Minibinder mutations against Acinetobacter bereziniae resolvase

The target was resolvase from Acinetobacter bereziniae.

Target sequence: MRAYAYFRTEEVSKEDFNYADYLKKYGYEIPKNRFIFEQVKVGTPLNFRQNLIILINYTLESGDLLIIDGIDSLGSDFKEIYSIVSVIFKKGIRLVCLEFSKKEIKGDIAKYIKFATL

Starting binder sequence: MTLEEHIDDLSPETAAAVRRMIAEGKTAREIREYLKRVAKENGRKGIPLPLKLVLRRLKREEAAQ

The two are predicted to dock like this:
Amino acid sequence: MRAYAYFRTEEVSKEDFNYADYLKKYGYEIPKNRFIFEQVKVGTPLNFRQNLIILINYTLESGDLLIIDGIDSLGSDFKEIYSIVSVIFKKGIRLVCLEFSKKEIKGDIAKYIKFATL
Amino acid sequence: MTLEEHIDDLSPETAAAVRRMIAEGKTAREIREYLKRVAKENGRKGIPLPLKLVLRRLKREEAAQ
């Protein structure tokens, strides 16, 4: 099983934080080249999140794991986030959202999206 | 994950401060404002992921009130 991590950031410079060690602590070993960063503001519409679009549409395959830091990394509002999460699950991509849990999201995803986009 | 689980990933000093503020009855807003100052003091180092996660969790609790 392959795992990718996608993190949205507003910072220009690299931080000292070791994402690989953090995720390894929770059982996720992700090679450095599978950490995808996107430097955009939280309100940026989905169609401008180029790295996310490439990752979801072209890089990830059925059975792959996607780890994100927060649900707002997937879009700017409920509609965008719900649509991209629907695509993720339709393609058979497994999802972990660290804001909610260190474990894969199963079941009632709509409740999580509503809560996160208040 | 519970808020407590996110707090456990913070540095010991920051985690202790947040737990103290919770015990004092501080609101999610007050704790988030403290943590924003911690994040700002890190400056060009950026915001460590555990701190980002606590900030996001507290922002959602603020909005749910």
């Amino acid at each position: 099983m392959r795992a990718y991590a996608y993190f949205r950031t507003e910072e220009v410079s690299k931080e000292d934080f070791n994402y690989a060690d953090y995720l390894k602590k929770y059982g996720y070993e992700i090679p450095k080249n599978r950490f995808i960063f996107e430097q955009v503001k939280v309100g940026t519409p989905l169609n401008f999140r180029q790295n996310l679009i490439i990752l979801i549409n072209y890089t990830l395959e059925s059975g792959d794991l996607l780890i994100i830091d927060g649900i707002d990394s997937l879009g700017s509002d409920f509609k965008e986030i719900y649509s991209i999460v629907s695509v993720i699950f339709k393609k058979g991509i497994r999802l972990v959202c660290l804001e909610f849990s260190k474990k894969e999201i199963k079941g009632d995803i709509a409740k999580y999206i509503k809560f996160a986009t208040l | 994950m519970t808020l407590e689980e996110h707090i456990d990933d913070l540095s010991p000093e920051t985690a202790a401060a947040v737990r103290r503020m919770i015990a004092e009855g501080k609101t999610a807003r007050e704790i988030r404002e403290y943590l924003k100052r911690v994040a700002k003091e890190n400056g060009r180092k950026g915001i460590p992921l555990p701190l980002k996660l606590v900030l996001r969790r507290l922002k959602r609790e603020e909005a749910a009130q």

None of these binders was made or assayed, and all structures and binding effects are predictions.

The first mutant had tryptophan in place of Met1 and leucine in place of Ile47, both in binder loops, and its predicted association with the target was disfavored relative to the starting design. Met1 had formed a backbone hydrogen bond with target Phe100 and rested against Phe100, Ser101 and Lys102, while Ile47 had only grazed target Glu11 and Glu15. The mutant could not be placed reliably, and neither mutation could be blamed alone. The starting design remained the template, the best design so far and the basis for the next mutant.

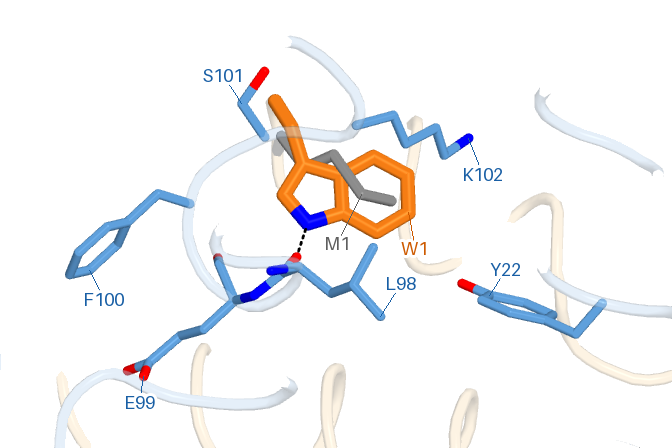
Tryptophan in place of binder Met1 near target Phe100, Ser101 and Lys102, with the old side chain gray, the new one orange and target residues blue. Dashes in these pictures mark polar contacts in a single prediction; some don't hold up in repeat predictions, and the text doesn't count them.

According to the prediction, the mutant with isoleucine in place of Arg56, in binder helix 4, bound better than the template. The arginine had formed salt bridges with target Asp69 and Asp72, but also sat close to the positive charge of target Arg8. Isoleucine packed against target Glu99 instead, while binder His6 and Leu53 stopped leaning on that residue. Relief of repulsion and the new packing may have outweighed the lost salt bridges. This mutant became the template.

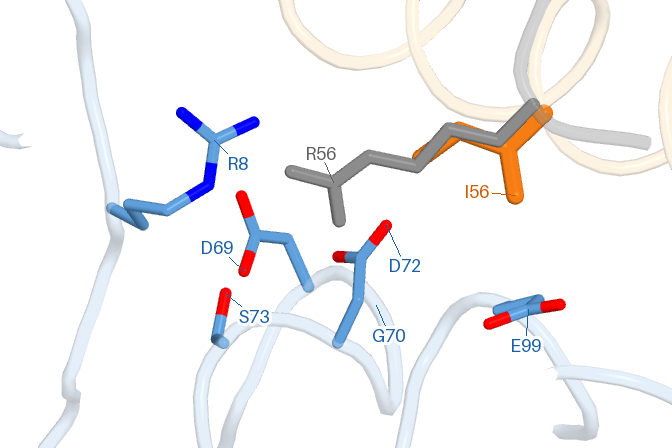
Isoleucine in place of binder Arg56, with target Arg8, Asp69, Asp72 and Glu99.

In the model, lysine in place of Leu49, in binder helix 4, appeared to compromise binding severely. The leucine had nestled among target Phe17, Tyr19 and Tyr22, and the mutant had no dependable bound arrangement. Burying a charge among these aromatic rings was probably costly. Leucine was kept.

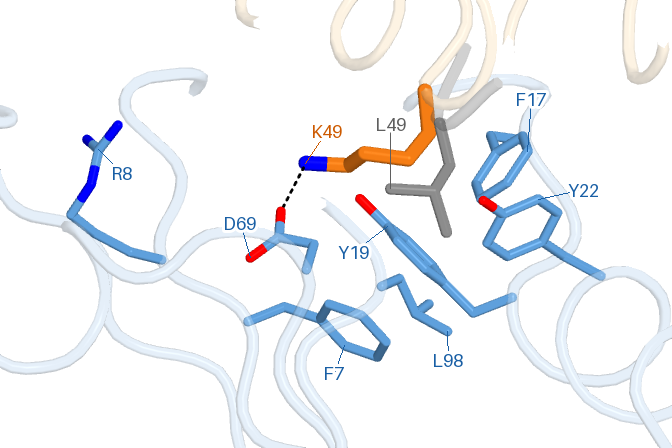
Lysine in place of binder Leu49, with target Phe17, Tyr19 and Tyr22.

For the binder carrying aspartate in place of His6 in helix 1 and histidine in place of Leu53 in helix 4, predicted association was strongly disfavored relative to the template. His6 had hydrogen-bonded to the backbone of target Glu99, and Leu53 had lain against target Asp69 and Leu98. No reliable complex emerged. An acid near target Glu99 or a polar ring against target Leu98 could have been responsible, and both mutations were dropped.

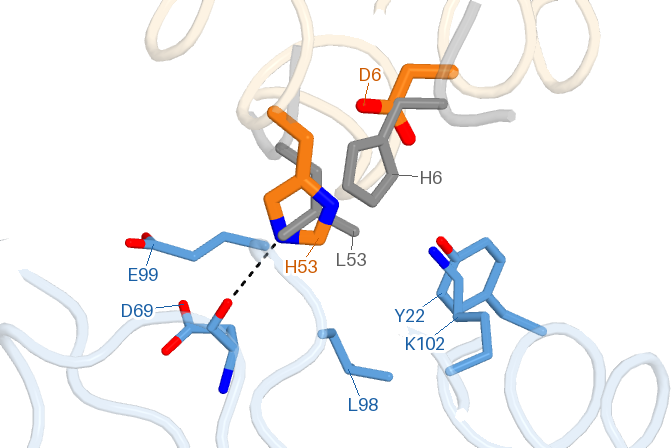
Aspartate in place of binder His6 and histidine in place of Leu53, with target Asp69, Leu98 and Glu99.

The mutant with glycine in place of Asp9 in helix 1 and serine in place of Arg60 in helix 4 was predicted to bind worse than the template. Asp9 had hydrogen-bonded to target Tyr22 and Tyr26 and paired with target Lys25 and Lys102, whereas glycine held no lasting contact. Arg60 had made a salt bridge with target Glu99 and reached target Ala116, whereas serine offered only a hydrogen bond to Glu99. The binder shifted, gaining contacts with target Tyr19 and Asp69 but drawing its Leu49 and Pro50 off target Phe17. The template stood.

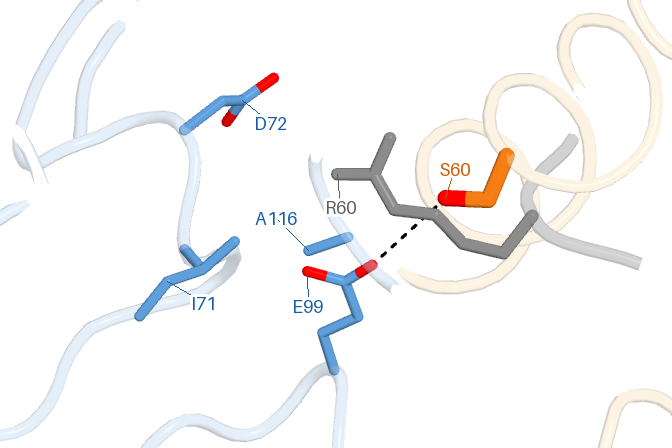
Serine in place of binder Arg60, with target Glu99 and Ala116.

As modelled, tyrosine in place of both Leu53 and Arg57, in binder helix 4, appeared to weaken binding greatly. Leu53 had packed against target Asp69 and Leu98, while Arg57 had scarcely reached target Glu99. The mutant's position on the target was uncertain, so crowding by the larger ring at 53 was only a possible explanation. Neither tyrosine was retained.

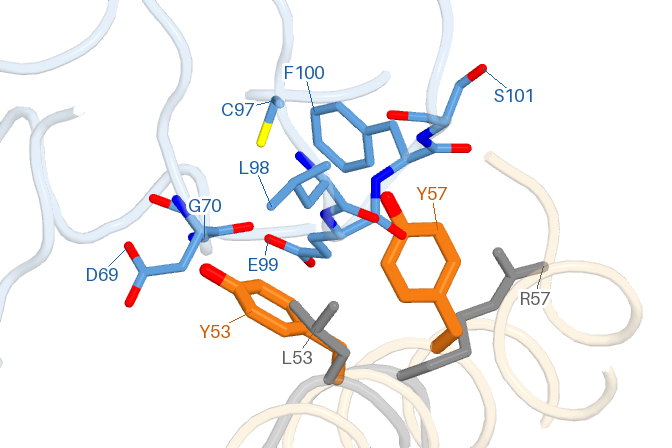
Tyrosines in place of binder Leu53 and Arg57, overlaid on the template's pose, with target Asp69, Leu98 and Glu99.

For the binder carrying tryptophan in place of Leu49, computed association was heavily disfavored relative to the template. Leucine's fit among target Phe17, Tyr19 and Tyr22 gave way to an uncertain complex. Although hydrophobic, tryptophan was probably too bulky for this site, and it was discarded.

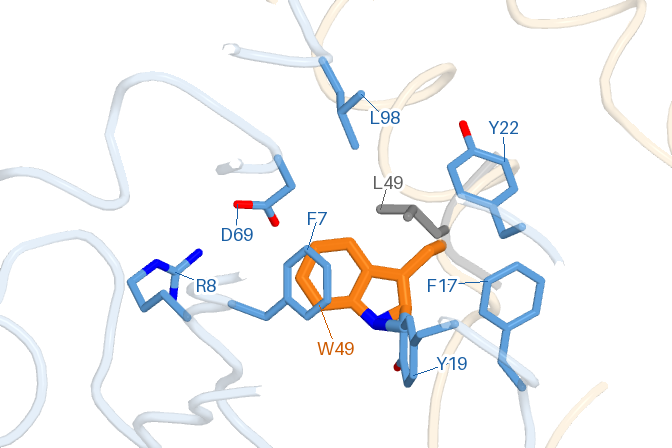
Tryptophan in place of binder Leu49, with target Phe17, Tyr19 and Tyr22.

According to the prediction, the mutant with lysine in place of Arg57 bound about as well as the template. Where arginine had just brushed target Glu99, lysine hydrogen-bonded to its backbone. However, binder His6 lost its own bond to that backbone, and binder Asp9 lost its salt bridge with target Lys102. The gain and losses may have cancelled, and arginine stayed.

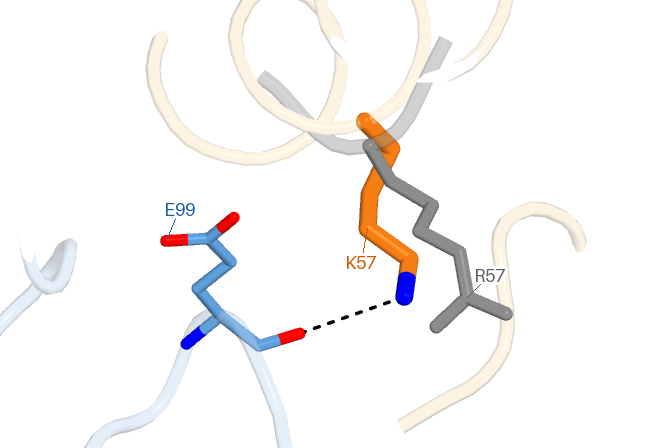
Lysine in place of binder Arg57, with target Glu99.

In the model, serine in place of binder Ile56 appeared to compromise binding. Serine still touched target Glu99 and added a hydrogen bond to it, but this apparently did not make up for isoleucine's larger nonpolar surface. Isoleucine was kept.

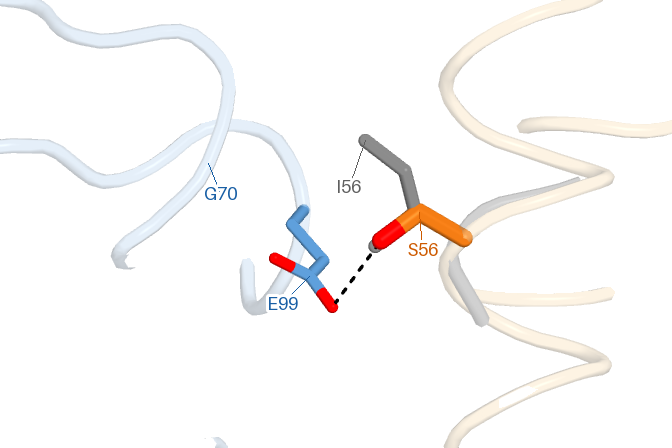
Serine in place of binder Ile56, with target Gly70 and Glu99.

With methionine in place of Pro48 in a binder loop and leucine in place of Lys52 in helix 4, predicted association was on par with the template. Methionine kept proline's contact with target Phe17 and also reached Asp16. Leucine met target Val12, giving up lysine's salt bridge with target Asp69 and bond to the Arg8 backbone, but escaping Arg8's like charge. Binder Arg32 and Ile47 also engaged target Glu11. These trades seemed to balance, and the template was unchanged.

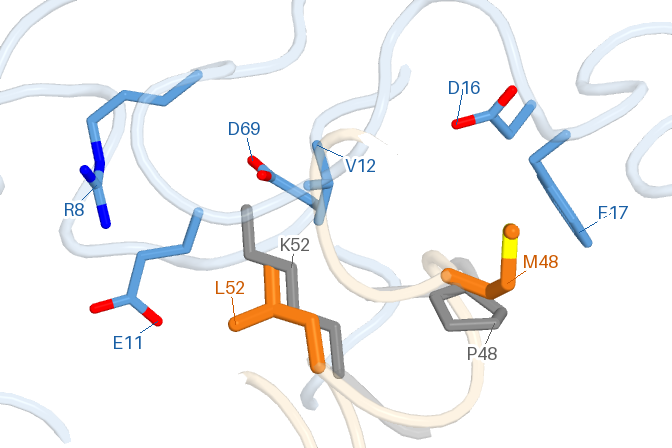
Methionine in place of binder Pro48 and leucine in place of Lys52, with target Val12, Asp16, Phe17 and Asp69.

The mutant with tyrosine in place of Asp9 and lysine in place of Leu53 was predicted to bind far worse than the template. It removed both the acid that paired with target Lys25 and Lys102 and the nonpolar side chain against target Leu98, and no trustworthy pose resulted. Either loss could have mattered, and neither mutation was kept.

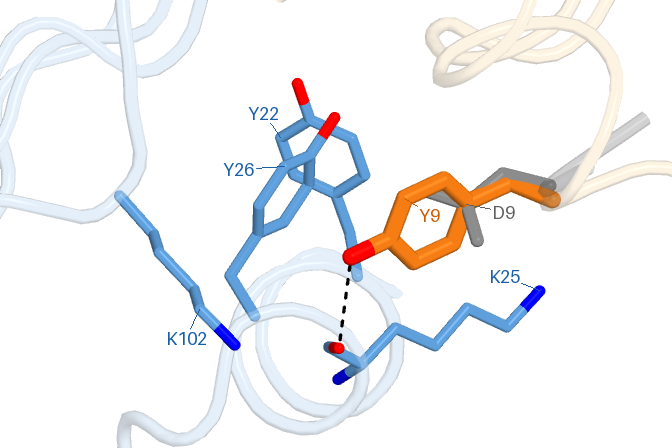
Tyrosine in place of binder Asp9, with target Tyr22, Lys25, Tyr26 and Lys102.

As computed, arginine in place of binder Lys52 appeared to boost binding. It preserved the salt bridge with target Asp69 and hydrogen-bonded to target Tyr19 instead of the Arg8 backbone. Binder His6 also settled against target Glu99, and binder Arg57 against target Phe115. Arginine's longer reach and extra hydrogen-bond donors may have suited this polar spot. This mutant became the template.

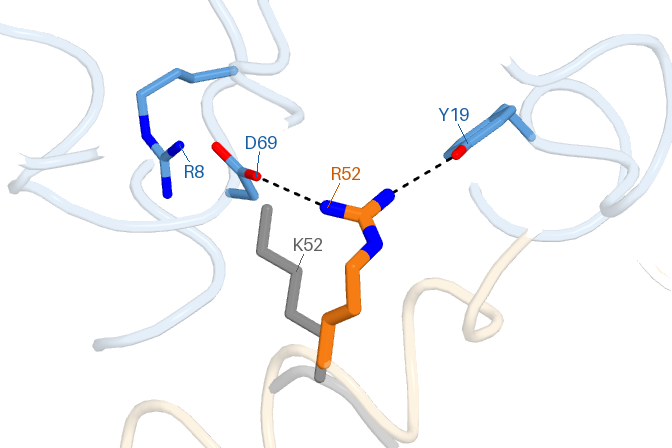
Arginine in place of binder Lys52, with target Arg8, Tyr19 and Asp69.

For the binder carrying isoleucine in place of Leu49, predicted association was disfavored relative to the template. Leucine had touched target Phe7, Phe17, Tyr19 and Tyr22. Isoleucine missed Phe17, and binder Asp9 no longer rested against target Tyr22. Branching nearer the backbone seemed to fit less well in this setting, so leucine stayed.

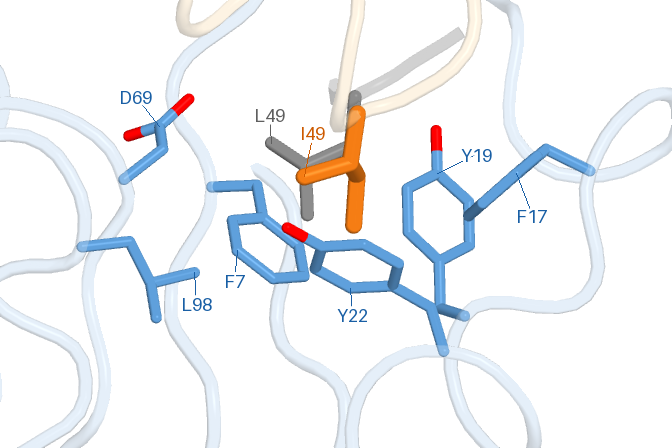
Isoleucine in place of binder Leu49, with target Phe7, Phe17, Tyr19 and Tyr22.

According to the prediction, the mutant with alanine in place of Lys36, in binder helix 3, bound worse than the template. Lysine had formed a salt bridge with target Glu11, while alanine made no persistent contact, suggesting that this charge pair contributed. Lysine was retained.

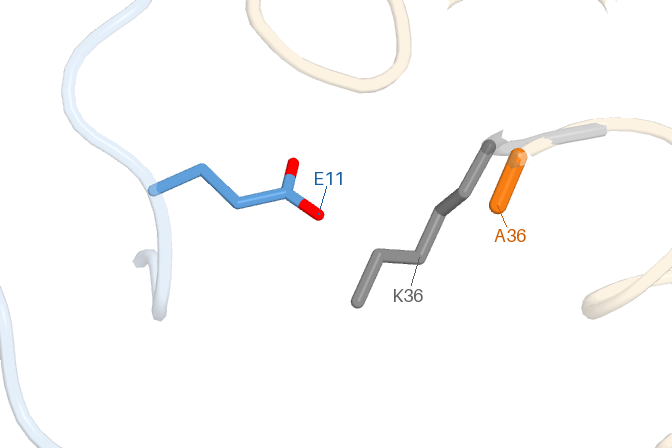
Alanine in place of binder Lys36, with target Glu11.

In the model, glutamate in place of binder Met1 and tryptophan in place of Pro50, in helix 4, appeared to impair binding severely. Met1 had lain along target Phe100 and Ser101, and Pro50 against target Phe17 and Tyr22. The mutant could not be positioned with confidence, leaving it unclear whether the new charge or the added bulk was at fault. Both were dropped.

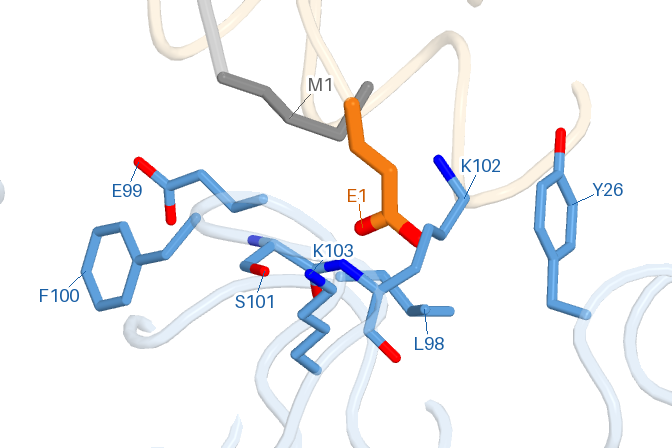
Glutamate in place of binder Met1, overlaid on the template's pose, with target Phe100, Ser101 and Lys102.

For the binder carrying threonine in place of Pro48 and isoleucine in place of Leu49, predicted association was strongly favored over the template. Threonine kept the contact with target Phe17. Isoleucine left target Phe17 and Tyr22 to sit against Phe7, Val12, Tyr19 and Asp69, and its backbone hydrogen-bonded to Tyr19. Packing was also gained at target Tyr26, Glu11 and Asp16, although binder Arg52 and Arg57 let go of target Tyr19 and Phe115. Since isoleucine alone had been unfavorable, replacing the rigid proline may have let this segment settle differently. The double mutant became the template.

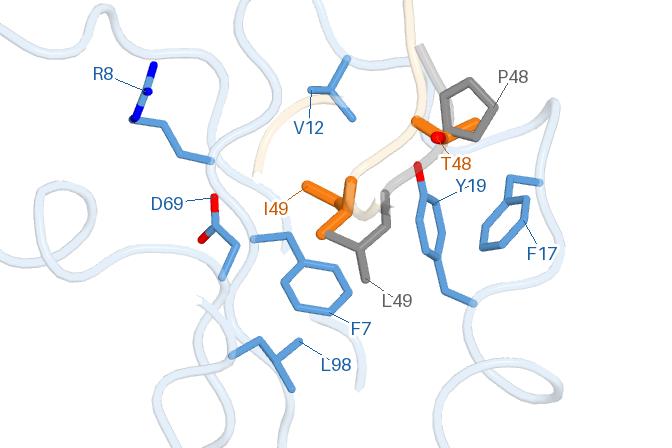
Threonine in place of binder Pro48 and isoleucine in place of Leu49, with target Phe7, Val12, Phe17 and Tyr19.

The mutant with isoleucine in place of Leu53 was predicted to bind worse than the template. It kept leucine's contacts with target Leu98 and Glu99 but lost Asp69, and binder Met1 stopped packing against target Phe100. Shape evidently mattered here as well as hydrophobicity, and leucine stayed.

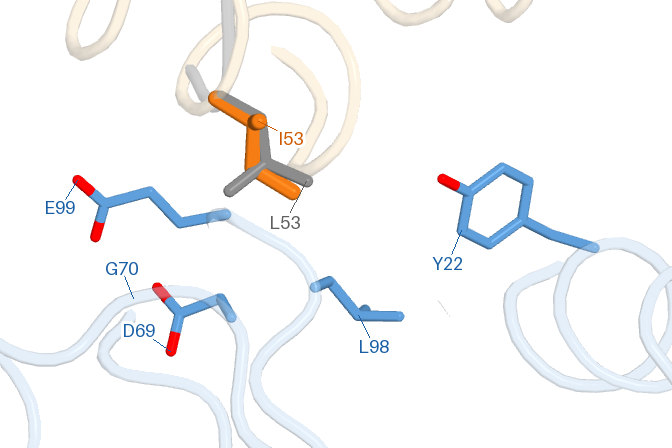
Isoleucine in place of binder Leu53, with target Asp69, Leu98 and Glu99.

As modelled, arginine in place of Lys45 and leucine in place of Ile47, in the binder loop before helix 4, appeared to compromise binding greatly. The backbone of Lys45 had hydrogen-bonded to target Asp16, and that of Ile47 to the backbones of target Glu11 and Ser13. Both replacements only skimmed the target, and binder Ile49 moved from target Val12 toward Phe17 and Tyr22. These conservative mutations probably unseated the loop, and neither was kept.

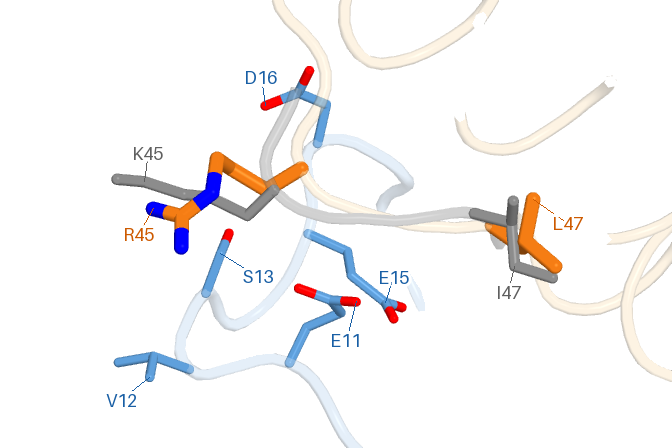
Arginine in place of binder Lys45 and leucine in place of Ile47, with target Glu11, Val12, Ser13 and Asp16.

The best design overall carried Thr48, Ile49, Arg52 and Ile56. It had a confidently modelled interface and was predicted to bind far better than the starting design.

Final binder sequence: MTLEEHIDDLSPETAAAVRRMIAEGKTAREIREYLKRVAKENGRKGITIPLRLVLIRLKREEAAQ

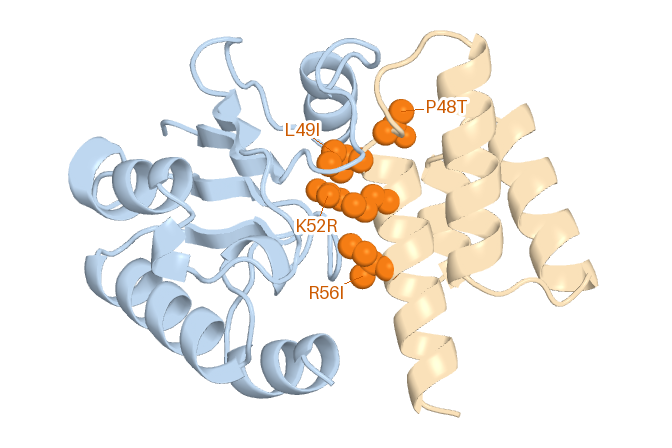
The final complex, with the target pale blue, the binder pale orange and side chains that differ from the start as orange spheres.

Overall, the predictions favored medium-sized nonpolar side chains along binder helix 4: Ile49, paired with Thr48, against target Phe7, Val12 and Tyr19, Pro50 against target Phe17 and Tyr22, Leu53 against target Asp69 and Leu98, and Ile56 against target Glu99. Around these they favored complementary charges, with binder Arg52, Lys36, Arg60 and Asp9 meeting target Asp69, Glu11, Glu99 and Lys102, respectively. Binder Met1, His6, Lys45 and Ile47 supplied hydrogen bonds involving backbone, although these residues, like Asp9, Pro50 and Arg60, were only changed in pairs. The predictions argued against lysine or tryptophan at 49, any tested replacement of Leu53, arginine or serine at 56, trimming away the charge pairs above, and disturbing the loop at 45 and 47.